Biochemist: The target is a YCII-related domain-containing protein from Ktedonobacteria.

Target sequence: MFDIPENMIVYYLRLLKRGPNWTPEETPELEQLQSAHLAYGQKLRAEGKLIINGPLIDNGYLRGCGIFRTASLEEAQALSDADPAVQAGRLVSEVHPWMTFKGIFPD

Starting nanobody, numbered sequentially along the chain: QVQLVESGGGLVQAGGSLRLSCAASGFTILYAQMHWYRQAPGKEREWVAAIIGTDGETHYADSVKGRFTISRDNAKNTVYLQMNSLKPEDTAVYYCNVRRYGRGGGYDSYWGQGTQVTVSA

Backbone model:
């Protein structure tokens, strides 16, 4: 088990990528899915689970990223998997433990 | 203010060619998904082609693949649709559409007024 240095803290980095059901075509159904995806992110931020997130604007295979503040990797992965866009296969998520200095994000 | 202005439509005989232009203002097309759609009378609007991202990745509907080419000129902030080997079934109003990131990290979508393409037998 990795011991965390005293001046460091672990967060969980989420990467969002094009999923298996991603298409270049946009439809009203995909617009509704995008709205649900955004509302879910807003909910997670309001609950203090998601510190920061945003899209990559170059419109490539990698779509966005975010930082989870959760008790475990398993919690972060479960929250990420519950995203409507991930559930629909429009996106796929990876979640990784990410170590940085304490005090980088406001409490 | 986001604006899209299509031009280049007209009447052409089957087998002919047209080039459509979509002049964009109020945003850079480099960070956008730029699309062409078309709508024939009495039909639902259908997707035709896209050029997206900084690399200019292109995508086409099966019905136009090999006949239509989407391209862009980033310096002029303009997207083009070269339409070759036109068929009567290509008759439609052609719309330029942009999707780009807006407030809250979601997409905003804007449409042009459209340009009529009529292909006679």
């Amino acid at each position: 088990m990795f011991d965390i240095p005293e001046n460091m803290i672990v967060y969980y980095l989420r990467l969002l990528k094009r999923g298996p059901n991603w298409t270049p075509e946009e439809t009203p159904e995909l617009e509704q899915l995008q709205s649900a995806h955004l509302a879910y992110g807003q909910k997670l931020r309001a609950e203090g689970k998601l510190i920061i997130n945003g899209p990559l604007i170059d419109n490539g295979y990698l779509r966005g990223c975010g930082i989870f503040r959760t008790a475990s990797l398993e919690e972060a992965q479960a929250l990420s998997d519950a995203d409507p866009a991930v559930q629909a296969g429009r996106l796929v998520s990876e979640v990784h433990p990410w170590m940085t200095f304490k005090g980088i994000f406001p409490d | 203010q986001v604006q899209l202005v299509e031009s280049g439509g007209g009447l052409v005989q089957a087998g002919g060619s047209l080039r459509l232009s979509c002049a964009a203002s109020g945003f850079t097309i480099l960070y956008a998904q730029m699309h062409w759609y078309r709508q024939a009378p009495g039909k639902e609007r259908e997707w035709v082609a896209a050029i997206i991202g900084t690399d200019g990745e292109t995508h086409y509907a099966d019905s136009v693949k090999g006949r239509f080419t989407i391209s862009r000129d980033n310096a002029k902030n303009t997207v083009y649709l070269q339409m070759n080997s036109l068929k009567p079934e290509d008759t439609a109003v052609y719309y330029c559409n942009v999707r780009r990131y807006g407030r809250g990290g979601g997409y905003d979508s804007y449409w042009g007024q459209g340009t009529q393409v009529t292909v006679s037998a």

Structural biologist: The structures and binding effects, however plausible, are computed rather than measured.

Biochemist: The first design puts arginine in place of the binder's Gln33 in CDR1, and in CDR3, arginine in place of Gly106 and serine in place of Tyr107. Gln33 and Gly106 only graze the target, while Tyr107 rests on its Gln34 and hydrogen-bonds to its Arg63. Does the modelled complex tighten or loosen?

Structural biologist: It tightens, and this becomes the working design. Arg33 forms a salt bridge with the target's Glu26 and a hydrogen bond with its Asn59, despite lying near its positive Arg63. Arg106 meets the target's Leu38, while Ser107 gives up the tyrosine's contacts. The charge pairing may help, but no single replacement can take the credit.

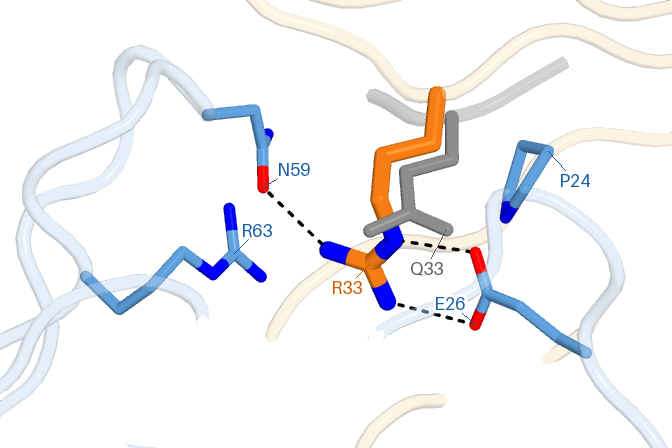
Arginine in place of Gln33 near the target's Pro24, Glu26, Asn59 and Arg63, with the old side chain gray, the new one orange and target residues blue. Only one of the repeated predictions is pictured each time, with dashes for its possible hydrogen bonds; the text follows the consensus of the predictions, so the two can differ.

Biochemist: Take phenylalanine in place of Tyr101 in CDR3. The tyrosine lies against the target's Pro55 and Ile57 and hydrogen-bonds to its Arg63. Is the prediction better, worse or a tie?

Structural biologist: Worse. The ring keeps its packing, but the bond to Arg63 goes with the hydroxyl, and the binder's Arg33 loses its bond to Asn59. The hydroxyl probably helps position this part of the interface.

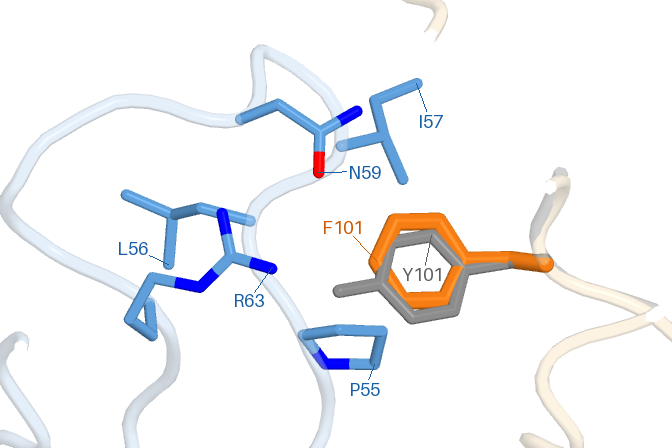
Phenylalanine in place of Tyr101, with the target's Pro55, Ile57 and Arg63.

Biochemist: Any predicted binding penalty from threonine in place of Gly53? That CDR2 glycine just brushes the target's Asp58 and Asn59.

Structural biologist: Yes, a large one, and the binder has no reliable placement. Glycine may be needed for its small size or backbone flexibility beside that target loop.

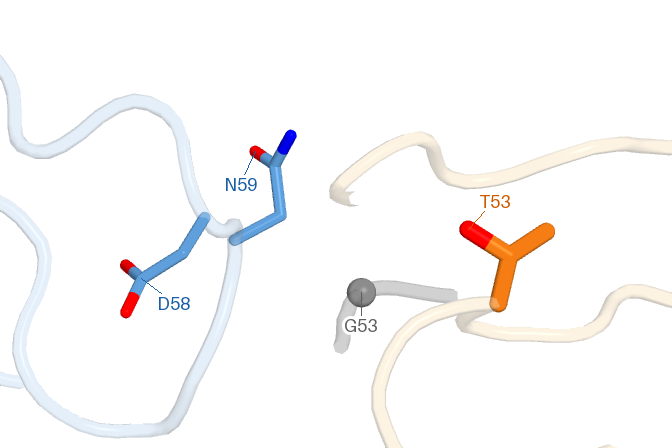
Threonine in place of Gly53, laid onto the earlier design's pose beside the target's Asp58 and Asn59.

Biochemist: Does serine in place of Arg33, the binder's link to the target's Glu26 and Asn59, tighten or loosen the modelled complex?

Structural biologist: It loosens it greatly. Serine hardly reaches Asn59, the salt bridge is gone, and the binder's Thr54 loses its backbone bond to the target's Asp58. Arginine's length and charge seem to tie two target loops to the binder.

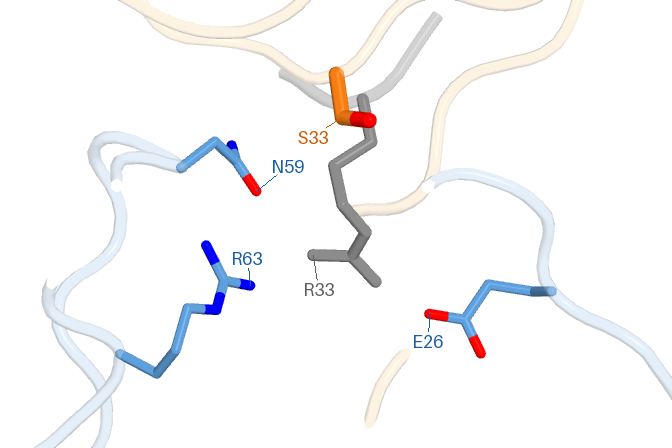
Serine in place of Arg33, with the target's Glu26, Asn59 and Arg63.

Biochemist: Now combine tyrosine in place of Gly53, valine in place of His59 and methionine in place of Tyr101. His59, in CDR2, rests on the target's Trp22 and Pro24, and the other two sit as before. Which way does the prediction go?

Structural biologist: Far worse, with no dependable binding arrangement. Crowding at position 53 would fit the threonine result, but two ring side chains also disappear, so the cause is unresolved.

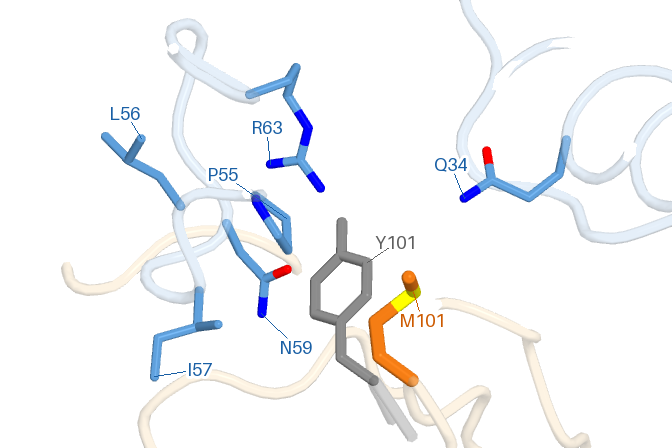
Methionine in place of Tyr101, with the target's Pro55, Ile57 and Arg63.

Biochemist: Is there a computed penalty for valine alone in place of Tyr101, the ring over the target's Pro55 and Ile57?

Structural biologist: Yes, a heavy one. Valine touches Ile57 but loses both Pro55 and the bond to Arg63. Since phenylalanine costs less, the ring and the hydroxyl each appear to contribute.

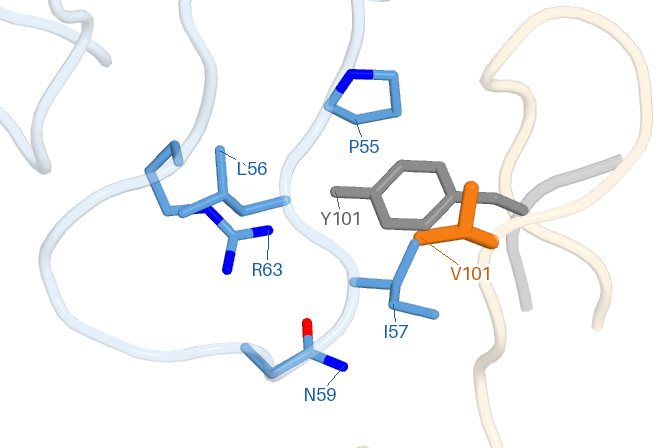
Valine in place of Tyr101, with the target's Pro55, Ile57 and Arg63.

Biochemist: The binder's Glu57, in CDR2, forms a salt bridge with Arg18 on a target strand. Is the modelled complex tighter or looser with alanine in place of Glu57?

Structural biologist: Much looser, and the binder's position becomes uncertain. Alanine cannot pair with arginine, which suggests that the bridge is an anchor.

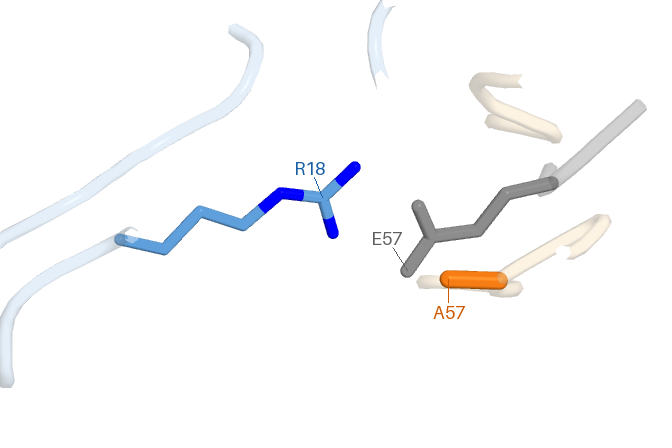
Alanine in place of Glu57, with the target's Arg18.

Biochemist: How would you tag the prediction for tyrosine in place of Glu57, opposite that same target arginine?

Structural biologist: Far worse, again without a trustworthy pose. Tyrosine offers bulk and a hydroxyl but no charge. With small and large neutral residues both faring poorly, the negative charge is probably what counts.

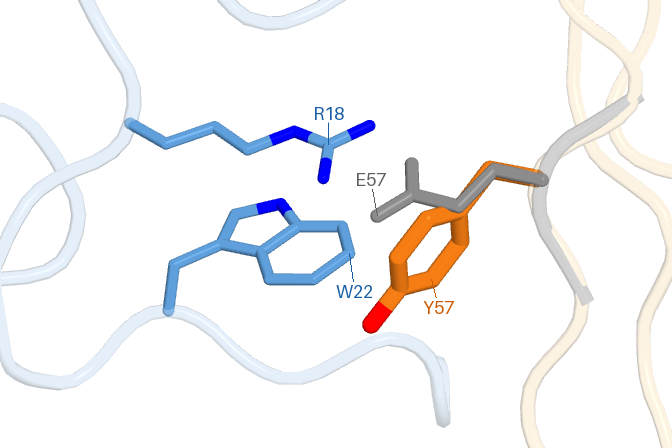
Tyrosine in place of Glu57, laid onto the earlier design's pose near the target's Arg18 and Trp22.

Biochemist: Consider isoleucine in place of Tyr31, threonine in place of Ile52 and methionine in place of Tyr101. Tyr31, in CDR1, contacts the target's Ile57 and Asp58, and its backbone bonds to Asn59. Ile52, in CDR2, leans on the target's Trp22, and Tyr101 covers its Pro55 and Ile57. Any predicted cost?

Structural biologist: A large one, and no clear docking arrangement emerges. Each replacement shrinks a side chain that covers nonpolar target surface, which may explain it, though their effects cannot be separated.

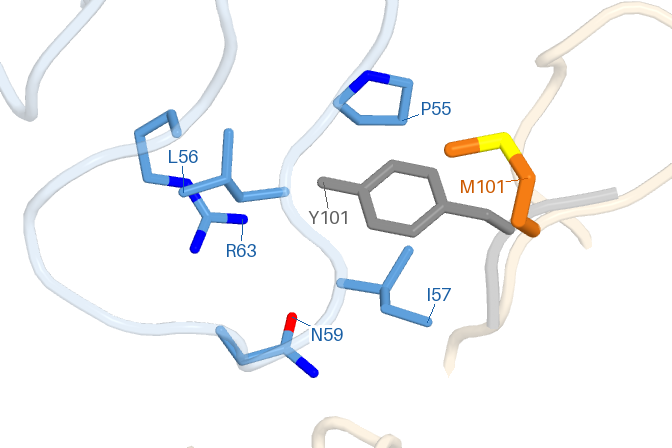
Methionine in place of Tyr101, shown with the target's Pro55, Ile57, Asn59 and Arg63.

Biochemist: Arg99, in CDR3, lies against the target's Glu26, bonds to its backbone and forms a salt bridge with Glu31 on a target helix. Does lysine in place of Arg99 tighten or loosen the modelled complex?

Structural biologist: It tightens it, giving a new working design. Lysine keeps the positive charge and the packing against Glu26, but loses both polar links. The contacts do not explain the gain.

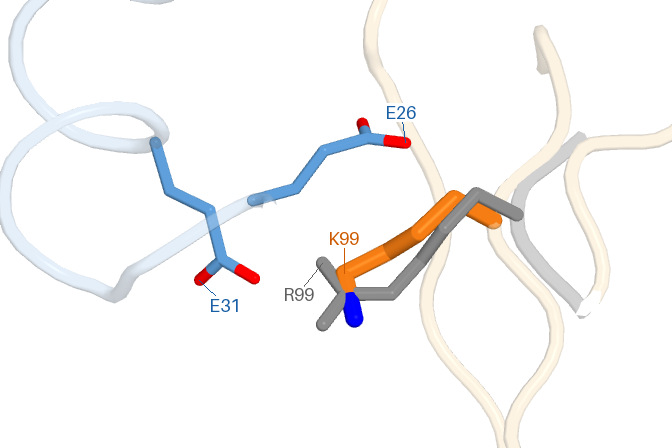
Lysine in place of Arg99, with the target's Glu26 and Glu31.

Biochemist: What about asparagine in place of Ser109, a CDR3 residue with no lasting target contact? Is that predicted to be better, worse or level?

Structural biologist: Worse. Asparagine only skims the target's Glu31, while the binder's His35 loses a hydrogen bond to Glu26 and its Thr54 stops packing against Asp58. The effect may be indirect, through a shift in how the binder sits.

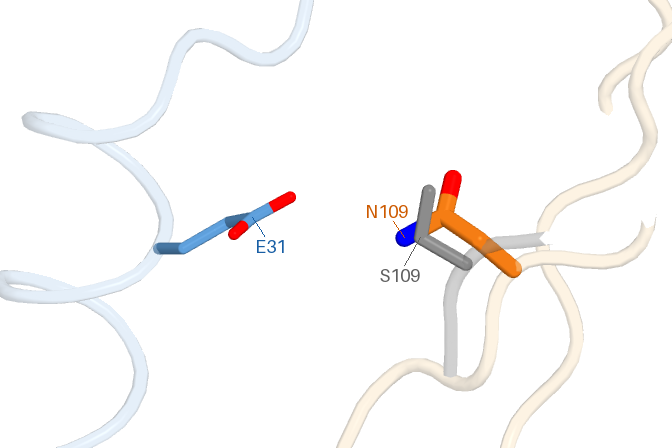
Asparagine in place of Ser109, with the target's Glu31.

Biochemist: Does the model show a penalty for tryptophan in place of His59, which rests on the target's Trp22 and Pro24?

Structural biologist: Yes, a large one. Tryptophan touches the same pair, but the binder's Tyr31 leaves the target's Ile57, and its Arg33 loses the bond to Asn59. The bigger ring probably nudges the binder out of register.

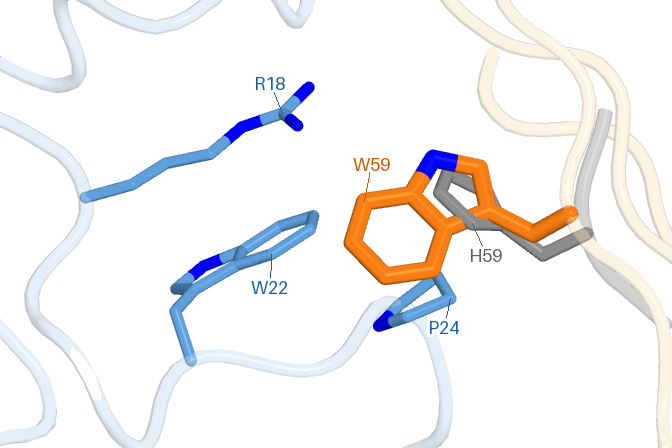
Tryptophan in place of His59, with the target's Arg18, Trp22 and Pro24.

Biochemist: Gly105, in CDR3, makes a backbone hydrogen bond to the target's Gln34. With phenylalanine in place of Gly105, is the computed complex tighter or looser?

Structural biologist: Tighter, so this is now the working design. The backbone bond goes, but the ring settles between the target's helical Leu38 and the strand carrying Asn53, Gly54 and Pro55. It likely buries a largely nonpolar patch that glycine leaves open.

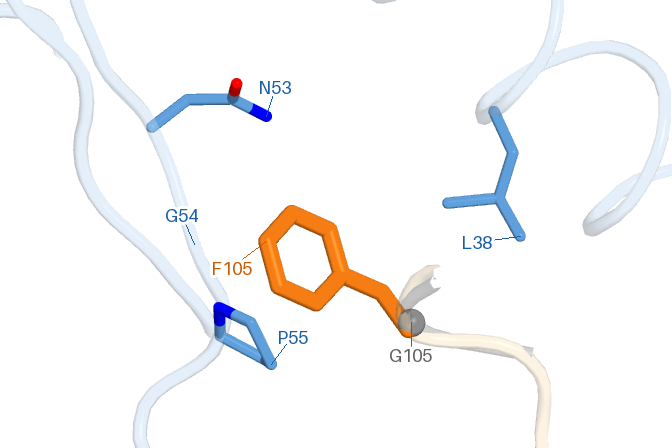
Phenylalanine in place of Gly105, with the target's Leu38, Asn53, Gly54 and Pro55.

Biochemist: Tag the prediction for aspartate in place of Thr28, a CDR1 residue that makes no consistent contact with the target.

Structural biologist: Roughly a tie, and the working design keeps threonine. Aspartate also stays clear of the target, so its charge presumably has nothing to act on.

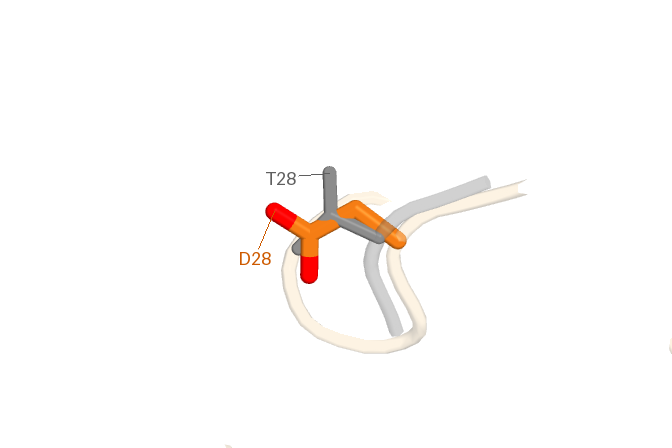
Aspartate in place of Thr28, with no target residue close enough to draw.

Biochemist: Any expected penalty from proline in place of Phe105, the ring against the target's Leu38 and neighbouring strand?

Structural biologist: Yes, a steep one. Proline leaves that patch and merely grazes the target's Ser35. Lost packing is the likely reason, and proline may also constrain the loop.

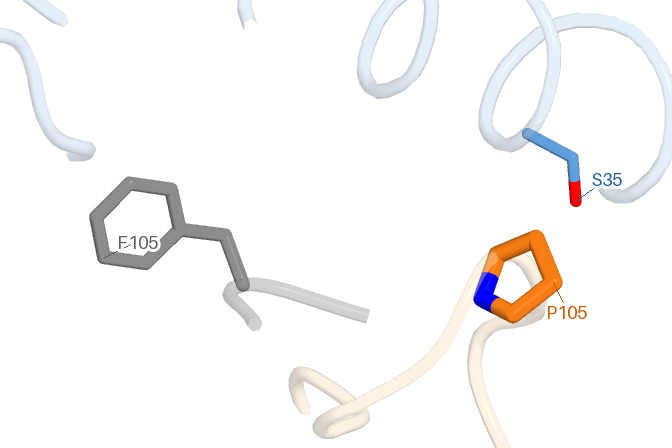
Proline in place of Phe105 near the target's Ser35, with the old binder laid onto the new pose.

Biochemist: Take lysine in place of Arg33, lysine in place of His35 and tryptophan in place of Tyr101. In CDR1, Arg33 holds the target's Glu26 and Asn59, and His35 also bonds to Glu26. Tyr101 meets its Pro55, Ile57 and Arg63. Does the modelled complex tighten or loosen?

Structural biologist: It loosens greatly. The binder's Lys35 and Lys99 form salt bridges with Glu26, but Lys33 loses arginine's links and lies near the target's positive Arg90. Trp101 keeps the packing without the Arg63 bond, and the binder's Thr54 parts from Asp58. New charge pairs apparently cannot offset these losses, though no one replacement can be singled out.

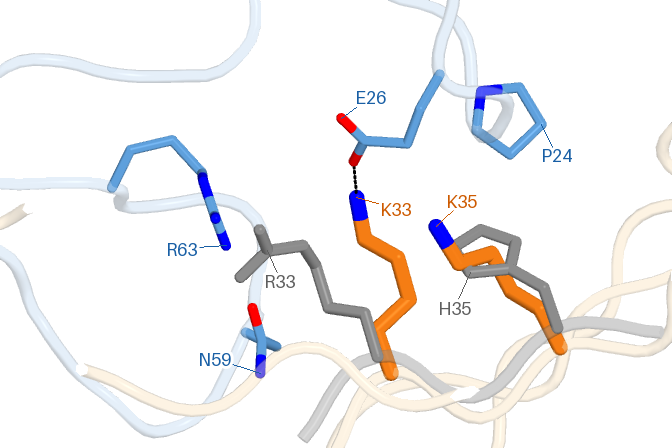
Lysine in place of Arg33 and lysine in place of His35, with the target's Pro24, Glu26, Asn59 and Arg63.

Biochemist: Which design comes out best overall?

Structural biologist: The working design carrying Arg33, Lys99, Phe105, Arg106 and Ser107. It is predicted to bind far better than the starting nanobody, and its interface is modelled with confidence.

Its sequence is: QVQLVESGGGLVQAGGSLRLSCAASGFTILYARMHWYRQAPGKEREWVAAIIGTDGETHYADSVKGRFTISRDNAKNTVYLQMNSLKPEDTAVYYCNVKRYGRGFRSDSYWGQGTQVTVSA

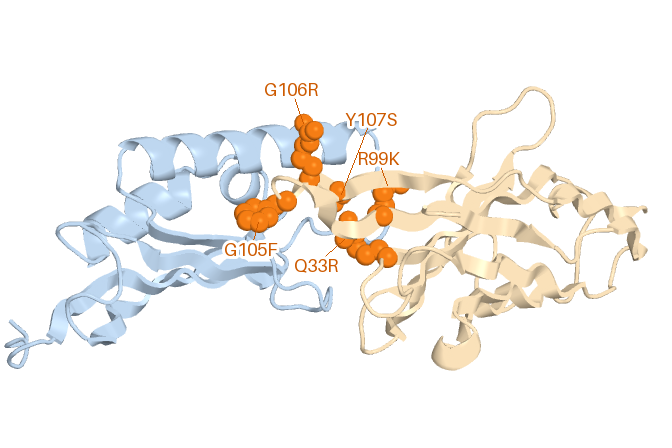
The whole final complex, with the target pale blue, the binder pale orange and side chains that differ from the start as orange spheres.

Biochemist: What does this target want from a binder?

Structural biologist: The predictions favor arginine at binder position 33 to reach the target's Glu26 and Asn59, and glutamate at 57 to pair with its Arg18. They favor tyrosine at 101, for packing on Pro55 and Ile57 and bonding to Arg63, and phenylalanine at 105 beside Leu38. Lysine beats arginine at 99, for unclear reasons. Around these, the binder's Tyr31 and Thr54 hold the target loop from Ile57 to Asn59, while its His35, Trp47, Ile52 and His59 meet the loop from Trp22 to Glu26.

They argue against enlarging Gly53 or His59, neutralizing Glu57, shortening Arg33, giving up the aromatic rings at 101 and 105, or putting asparagine in place of Ser109.